User: What surface of the nucleoid-associated protein IPI35_09615, from a Deltaproteobacteria bacterium, does this 83-residue minibinder cover?

Target: MNNLGSMMQGLQQNMMRIKAEAEAAEVEGSAGGGLVTVVATGGQQVLSVRISPAAMDDREMLEDLIVAATNNALTKGKELMAQKLSALTGGLPLPPGLL

Starting binder: SKEEKKKKAINAAAIKLFPFYIFVSDEPLRKELQKLFEKGIDTLDDLEKVFQVYYNRYKEEGNDEGARFLEEEKERQKKIVNQ

Predicted starting complex, target first:
């Protein structure tokens, strides 16, 4: 007799592996045409910030560019996670805001 | 048989919802869903409980669009199960 709980265990292990790989995968955000770039992960961890010397002339502008590049990178990380989830559900449209 | 078709439809719907449970990052929500899936999704009532957990989460976050999507998806699956 086929057991749904048993099939779910196998699916869970494979899906947890896919989730962990996506959480570790790196994405890049940028602002100011590349004056600031940020590397983050699908798991919402910021790994690095790179600032062009040209961005150093105006501190308040630089601070704004860092915020923008960081948010851009973190958004791309969420999009990566959403893409992986969509692939696992066979393309079921994801409601906005589901993590 | 008709009963076998209903069970297959319930299983298919549960499988579609399972990845959402895996990707949930909120531990209390994940544990609530884990209880439902470990108990087994054998009836339409069981399936509706899973939908209700997701629906409640969207309402708590003020995401009415997500809540509407869940309600529409639930009704679609109920129609398939009752065919």

Reply: A largely hydrophobic one: the target's helical stretches from Leu4 to Lys19 and Met81 to Thr89, plus its tail, rich in leucine and proline. The binder's first helix lies against the helical parts, while its third and fourth meet the tail. All structures and outcomes here are computed predictions, untested by experiment.

User: Taking the starting binder as the reference, does the candidate with Ile15Val, Phe18Leu, Pro19Phe and Phe23Leu weaken binding?

Reply: Yes, it is predicted to, and it has no reliable placement. Binder Phe18 and Phe23 originally cover the target's helices, with Pro19 against target Met15, Leu88 and Thr89. Shrinking both rings while enlarging position 19 may spoil the fit.

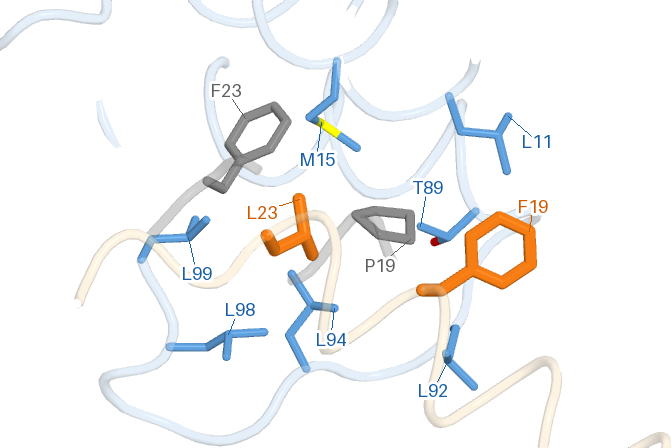
Phe23Leu and Pro19Phe, with old side chains gray, new ones orange and target residues, including Met15, Thr89 and Leu94, blue. Here and below, any dashes link polar atoms that lie close in one sampled model; a bond that most other predictions lack is treated as absent in the text.

User: Characterise the effect of Ala14Pro with Leu70Val.

Reply: Unfavourable: predicted binding suffers, and the pose becomes uncertain. Binder Ala14 only grazes target Leu4 and Met8, and Leu70 makes no consistent contact. Proline lacks a backbone NH, so it may disrupt the first helix.

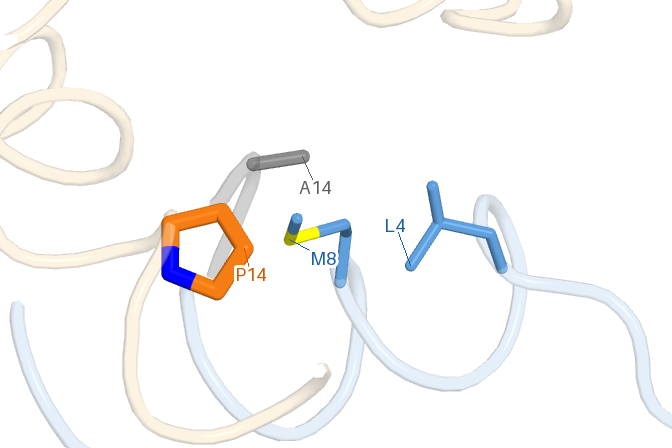
Ala14Pro laid onto the reference pose, beside target Leu4 and Met8.

User: After Pro19Ala and Gly66Ala, does the binder bind more or less avidly?

Reply: More avidly, the predictions suggest, so this becomes the reference. Binder Ala19 keeps target Met15 but gives up Leu88 and Thr89, while Ala66 brushes the tail's Pro95 and Pro96. Contacts hardly explain the gain; alanine may stabilise both helices better than proline or glycine.

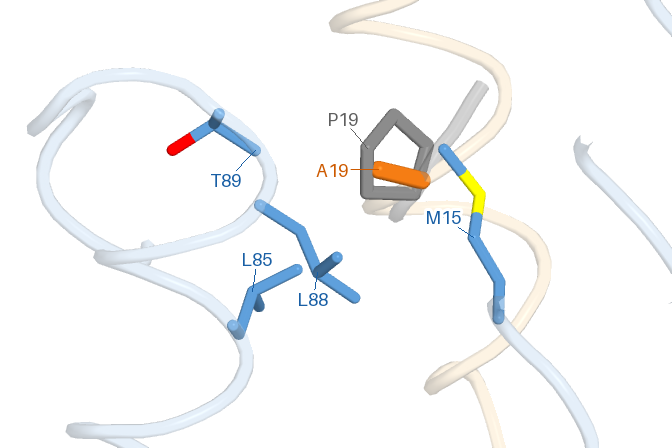
Pro19Ala with target Met15, Leu85, Leu88 and Thr89.

User: Is Phe18Ile, Ala19Leu and Phe37Tyr an upgrade over the reference?

Reply: No, it's a large predicted downgrade, without a dependable pose. Binder Phe18 and Ala19 meet target Met15, and Phe37 meets target Met8. Branching at 18, bulk at 19 or a hydroxyl at 37 could each upset this nonpolar patch.

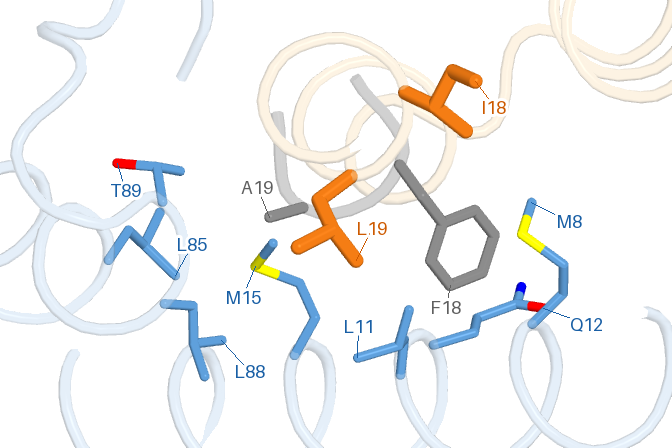
Ala19Leu and Phe18Ile with target Met8, Gln12, Met15 and Leu88.

User: What's your verdict on Asn11Asp, Ile15Lys, Phe23Asp and Glu73Asp: help, hindrance or neither?

Reply: A major hindrance, as modelled, leaving no credible complex. Binder Ile15 rests against target Met7 and Leu11, and Phe23 against target Met81, Leu85 and Leu88. Burying charges among such greasy side chains is probably costly.

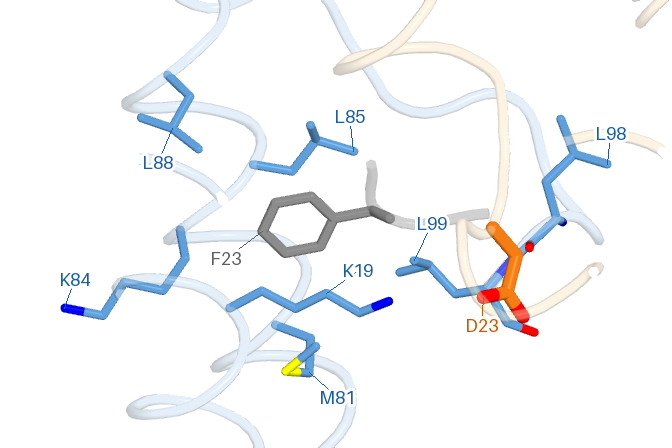
Phe23Asp laid onto the reference pose, near target Lys19, Met81, Leu85 and Leu88.

User: Does Val24Thr weaken binding?

Reply: No, it greatly strengthens predicted binding and is carried forward. Either residue, in the loop after the binder's first helix, only skims target Lys19 and Leu98, so contacts don't explain this. Threonine adds a hydroxyl with little change in shape, perhaps suiting the loop better.

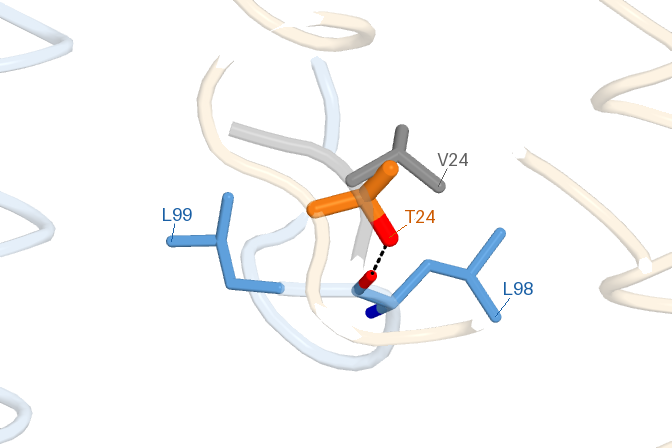
Val24Thr beside target Leu98 and Leu99.

User: Characterise the effect of Asn11Phe, Ile15Thr, Phe18Leu and Glu73Gln.

Reply: Favourable: computed binding improves, and all four join the reference. Binder Asn11 has no lasting contact, whereas Phe11 lies against target Met7, Met8 and Leu11. Binder Leu18 keeps its predecessor's partners and adds target Leu11, while Thr15 and Gln73 touch only lightly. The added hydrophobic coverage plausibly helps, though no mutation is isolated.

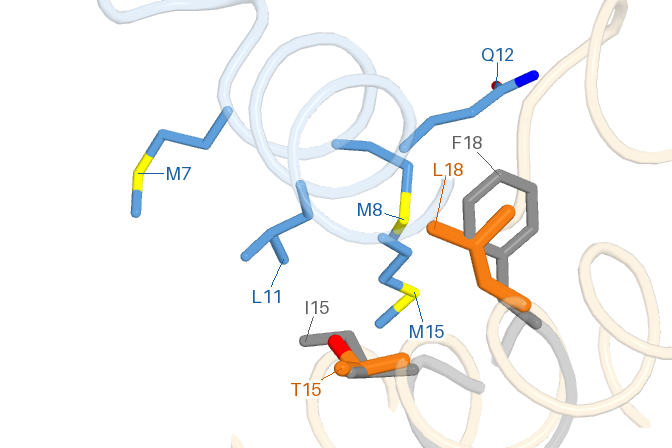
Phe18Leu and Ile15Thr with target Met7, Met8, Leu11, Gln12 and Met15.

User: With Ser25Pro, Lys49Ala and Tyr54Phe, is binding more or less avid?

Reply: More avid, by prediction, making this the reference. Binder position 25 trades a hydrogen bond to the backbone of target Leu99 for nonpolar contact with that residue, and proline may also stiffen the loop. Binder position 49 stays off the interface, and 54 still just grazes target Leu98.

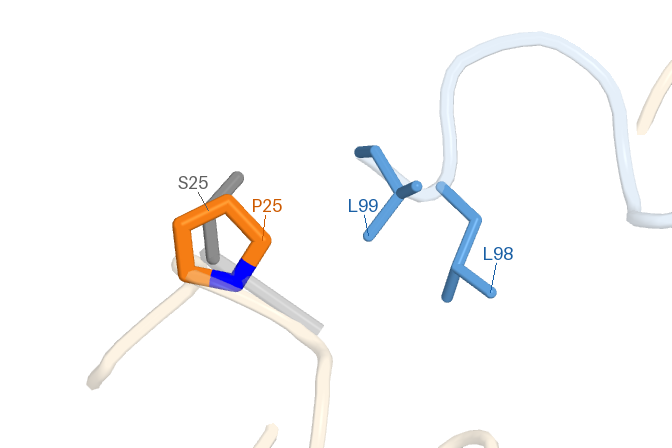
Ser25Pro beside target Leu98 and Leu99.

User: Is Asp42Glu an upgrade?

Reply: No, it's a sideways move in the predictions, so the reference stands. Binder Asp42 brushes target Asn2 and Leu4, and Glu42 only Asn2. Keeping the same charge at the interface's edge apparently matters little.

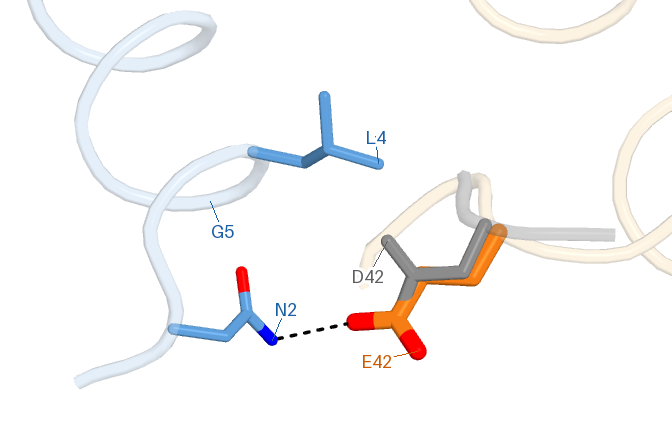
Asp42Glu near target Asn2, Leu4 and Gly5.

User: Do Phe11Leu, Ala14Ile, Phe20Trp and Pro25Ala help, hinder or neither?

Reply: Neither, really: predicted binding is about the same, and they are dropped. Binder Leu11 retains only target Met7, but Ile14 picks up target Leu4 and Met8. Binder Trp20 keeps the same partners, and Ala25 adds a backbone hydrogen bond with target Leu98. Gains and losses may cancel.

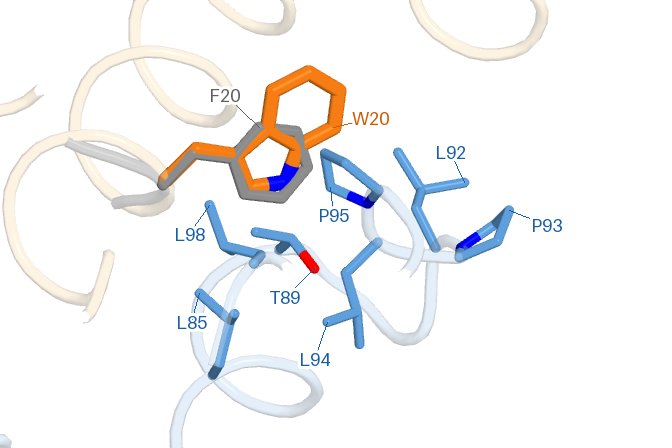
Phe20Trp with target Leu85, Pro95 and Leu98.

User: Does combining Phe20Leu, Asp42Glu, Leu70Phe and Gln77Ala weaken binding?

Reply: No, it is predicted to strengthen it, and this becomes the reference. Binder Leu20 keeps target Leu85 and exchanges Pro95 and Leu98 for Leu94. Binder Phe70 takes up target Leu98, as does Tyr58, while Glu42 and Ala77 make no persistent contact. The tail may nestle better with the ring moved from 20 to 70.

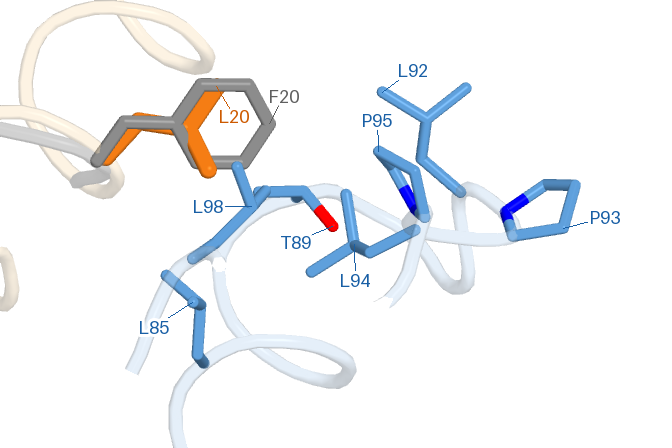
Phe20Leu with target Leu85, Leu94, Pro95 and Leu98.

User: Characterise the effect of Lys16Thr, Ile22Ala, Phe23Leu and Tyr58Trp.

Reply: Strongly unfavourable: modelled binding suffers, and no trustworthy pose emerges. Binder Ile22 spans target Gln12, Met15, Met16 and Lys19, while Phe23 bridges the target's helices. Trimming both probably removes central packing, though disturbing binder Lys16 at target Thr89, or Tyr58 at target Leu98, could contribute.

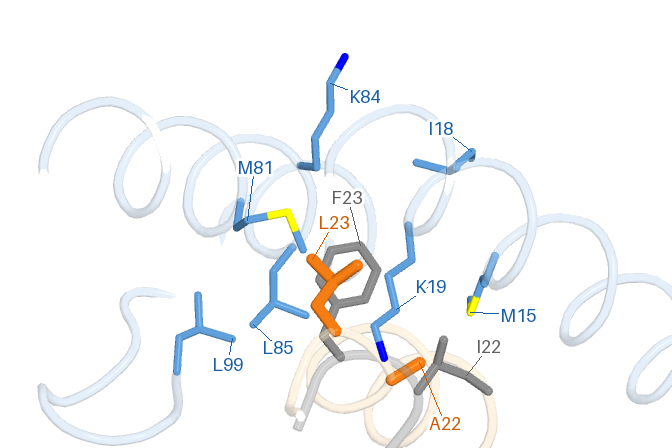
Phe23Leu and Ile22Ala laid onto the reference pose, with target Met15, Lys19, Met81 and Leu85.

User: After Leu18Phe, Thr24Ala and Gln73Ala, is binding more or less avid?

Reply: Much less avid, according to the predictions. Binder Phe18 keeps the same partners, but Phe11 loses target Leu11, Leu20 loses target Leu94, and Ile22 no longer leans on target Lys19. Binder Ala24 and Ala73 also shed faint contacts with the tail. Given the earlier Val24Thr result, losing threonine is a reasonable suspect.

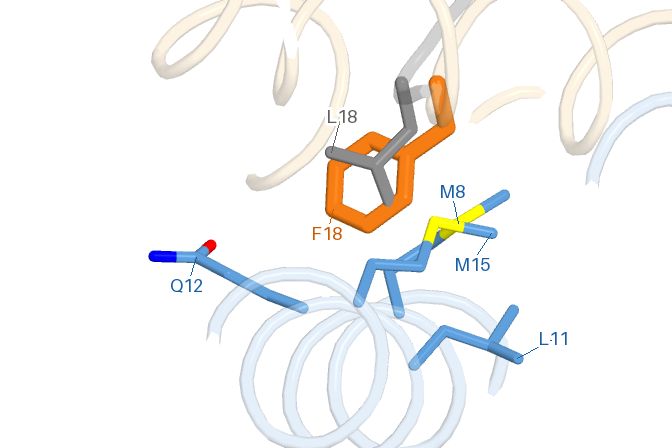
Leu18Phe with target Met8, Leu11, Gln12 and Met15.

User: Is Leu18Met, Phe23Met and Phe69Asp an upgrade?

Reply: No, it's a steep predicted downgrade, and the pose shifts. Binder Met18 slides toward target Leu4, and Met23 leaves target Lys19, Met81 and Lys84 for new partners. Binder Phe69 covers target Leu92, Leu94 and Pro95, whereas Asp69 meets only Pro93. Flexible or charged replacements seem unable to hold the original arrangement.

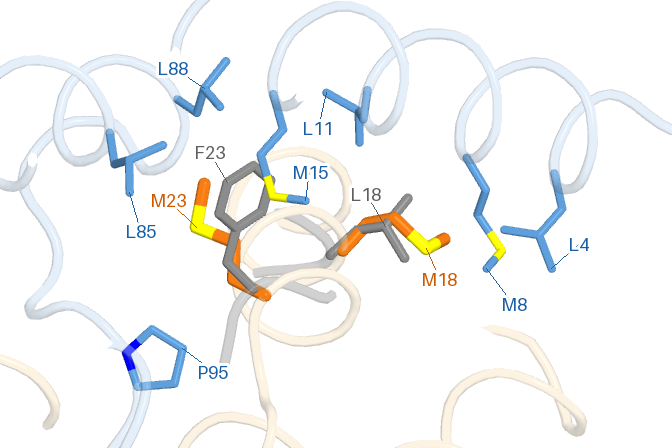
Phe23Met and Leu18Met, with the old binder laid onto the new pose, near target Leu4, Met8, Met15 and Leu85.

User: Your verdict on Tyr21Trp with Arg30Ser: help, hindrance or neither?

Reply: A hindrance, as computed. Binder Trp21 makes fuller contact with target Gln12, and Ser30 removes a positive charge near target Lys19. Both look helpful, so the contacts explain little, although binder Pro25 does lose target Leu99.

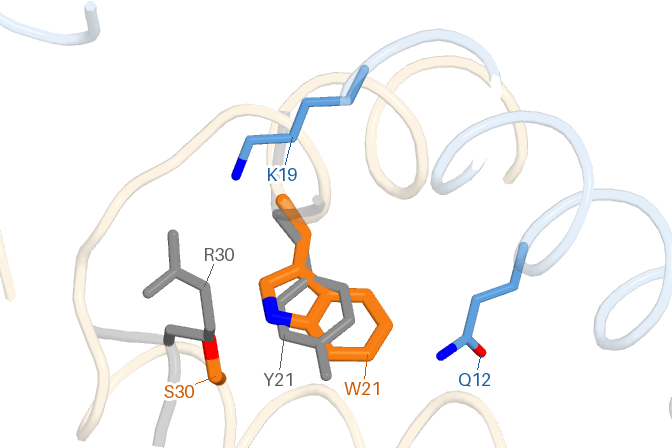
Tyr21Trp and Arg30Ser with target Gln12 and Lys19.

User: Does the set Tyr21Asn, Phe23Gln, Thr24Tyr and Ala66Leu weaken binding?

Reply: Yes, severely in the predictions, with no convincing placement. Polar glutamine seems a poor substitute for binder Phe23 against target Met81, Leu85 and Leu88. Binder Thr24 is also lost, and a leucine at 66 may crowd target Pro95.

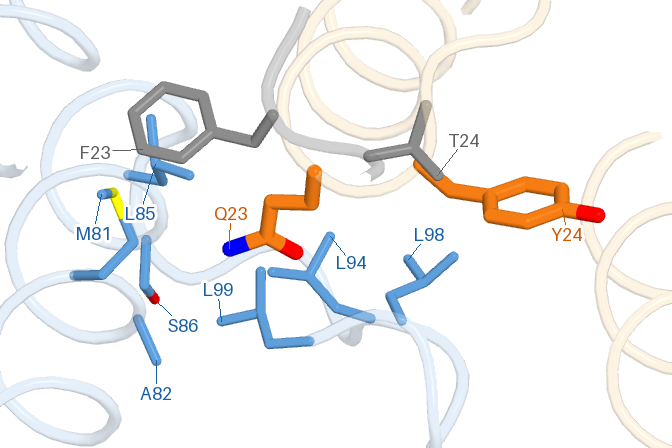
Phe23Gln and Thr24Tyr with target Met81, Leu85, Leu98 and Leu99.

User: Characterise the effect of Phe11Gln, Ala19Pro, Thr24Val and Lys74Met.

Reply: Very unfavourable: predicted binding suffers, and the pose is unresolved. Binder Phe11 gives up the ring that covers target Leu4, Met7, Met8 and Leu11, while positions 19 and 24 revert to their starting residues. Undoing parts of earlier gains probably matters more than changing binder Lys74, which lies off the interface.

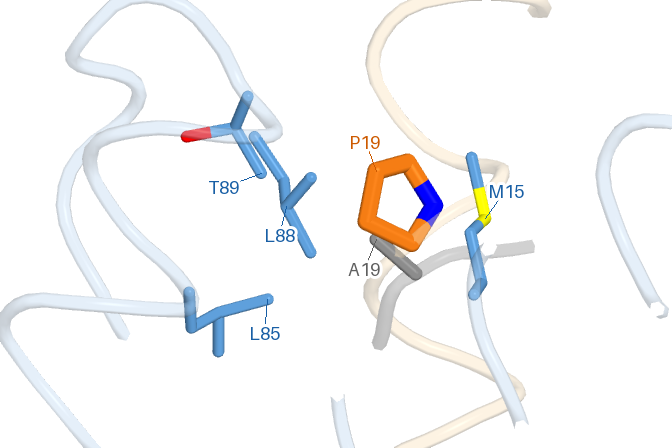
Ala19Pro with target Met15, Leu85, Leu88 and Thr89.

User: Which design comes out best overall?

Reply: The candidate that adds Phe20Leu, Asp42Glu, Leu70Phe and Gln77Ala to the mutations kept before it. It has a confidently modelled interface and is predicted to bind far better than the starting binder.

Final binder: SKEEKKKKAIFAAATKLLALYIFTPDEPLRKELQKLFEKGIETLDDLEAVFQVFYNRYKEEGNDEAARFFEEQKERAKKIVNQ

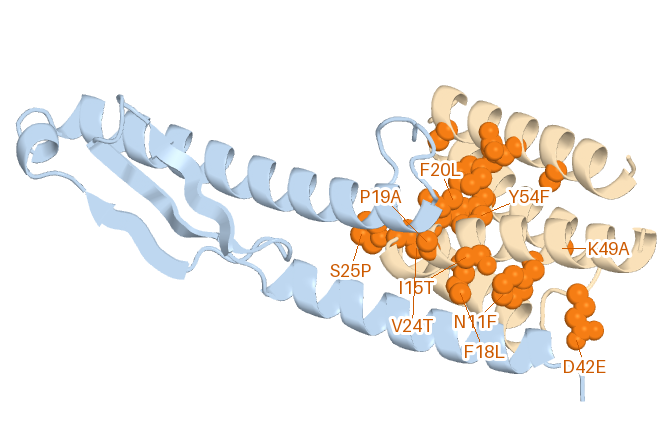
The final complex, with the target pale blue, the binder pale orange and side chains that differ from the start as orange spheres.

User: So what does this target want from a binder?

Reply: The predictions favour broad hydrophobic coverage from a well-formed first helix. Binder Phe11, Leu18 and Ile22 follow the target from Leu4 to Lys19, with Ile22 also hydrogen-bonding to Lys19 through the backbone. A small alanine at binder position 19 fits beside target Met15. Binder Phe23 spans target Lys19, Met81, Lys84, Leu85 and Leu88; every candidate replacing it fares worse, though always with other mutations present.

At the target's tail, they favour nonpolar partners: binder Leu20 and Phe69 at target Leu94, Tyr58 and Phe70 at target Leu98, and Pro25 at target Leu99. Binder Ala66 sits against target Pro95, and Asn63 hydrogen-bonds to the backbone of target Pro96. Threonine at binder position 24 is the best-isolated gain, despite making little contact.

The predictions argue against proline within the binder's first helix, bulk at 19, and charged or polar replacements for the rings at 11, 23 and 69. Those cautions are inferred from combined mutations, so each is less certain than the preference for binder Thr24 over valine.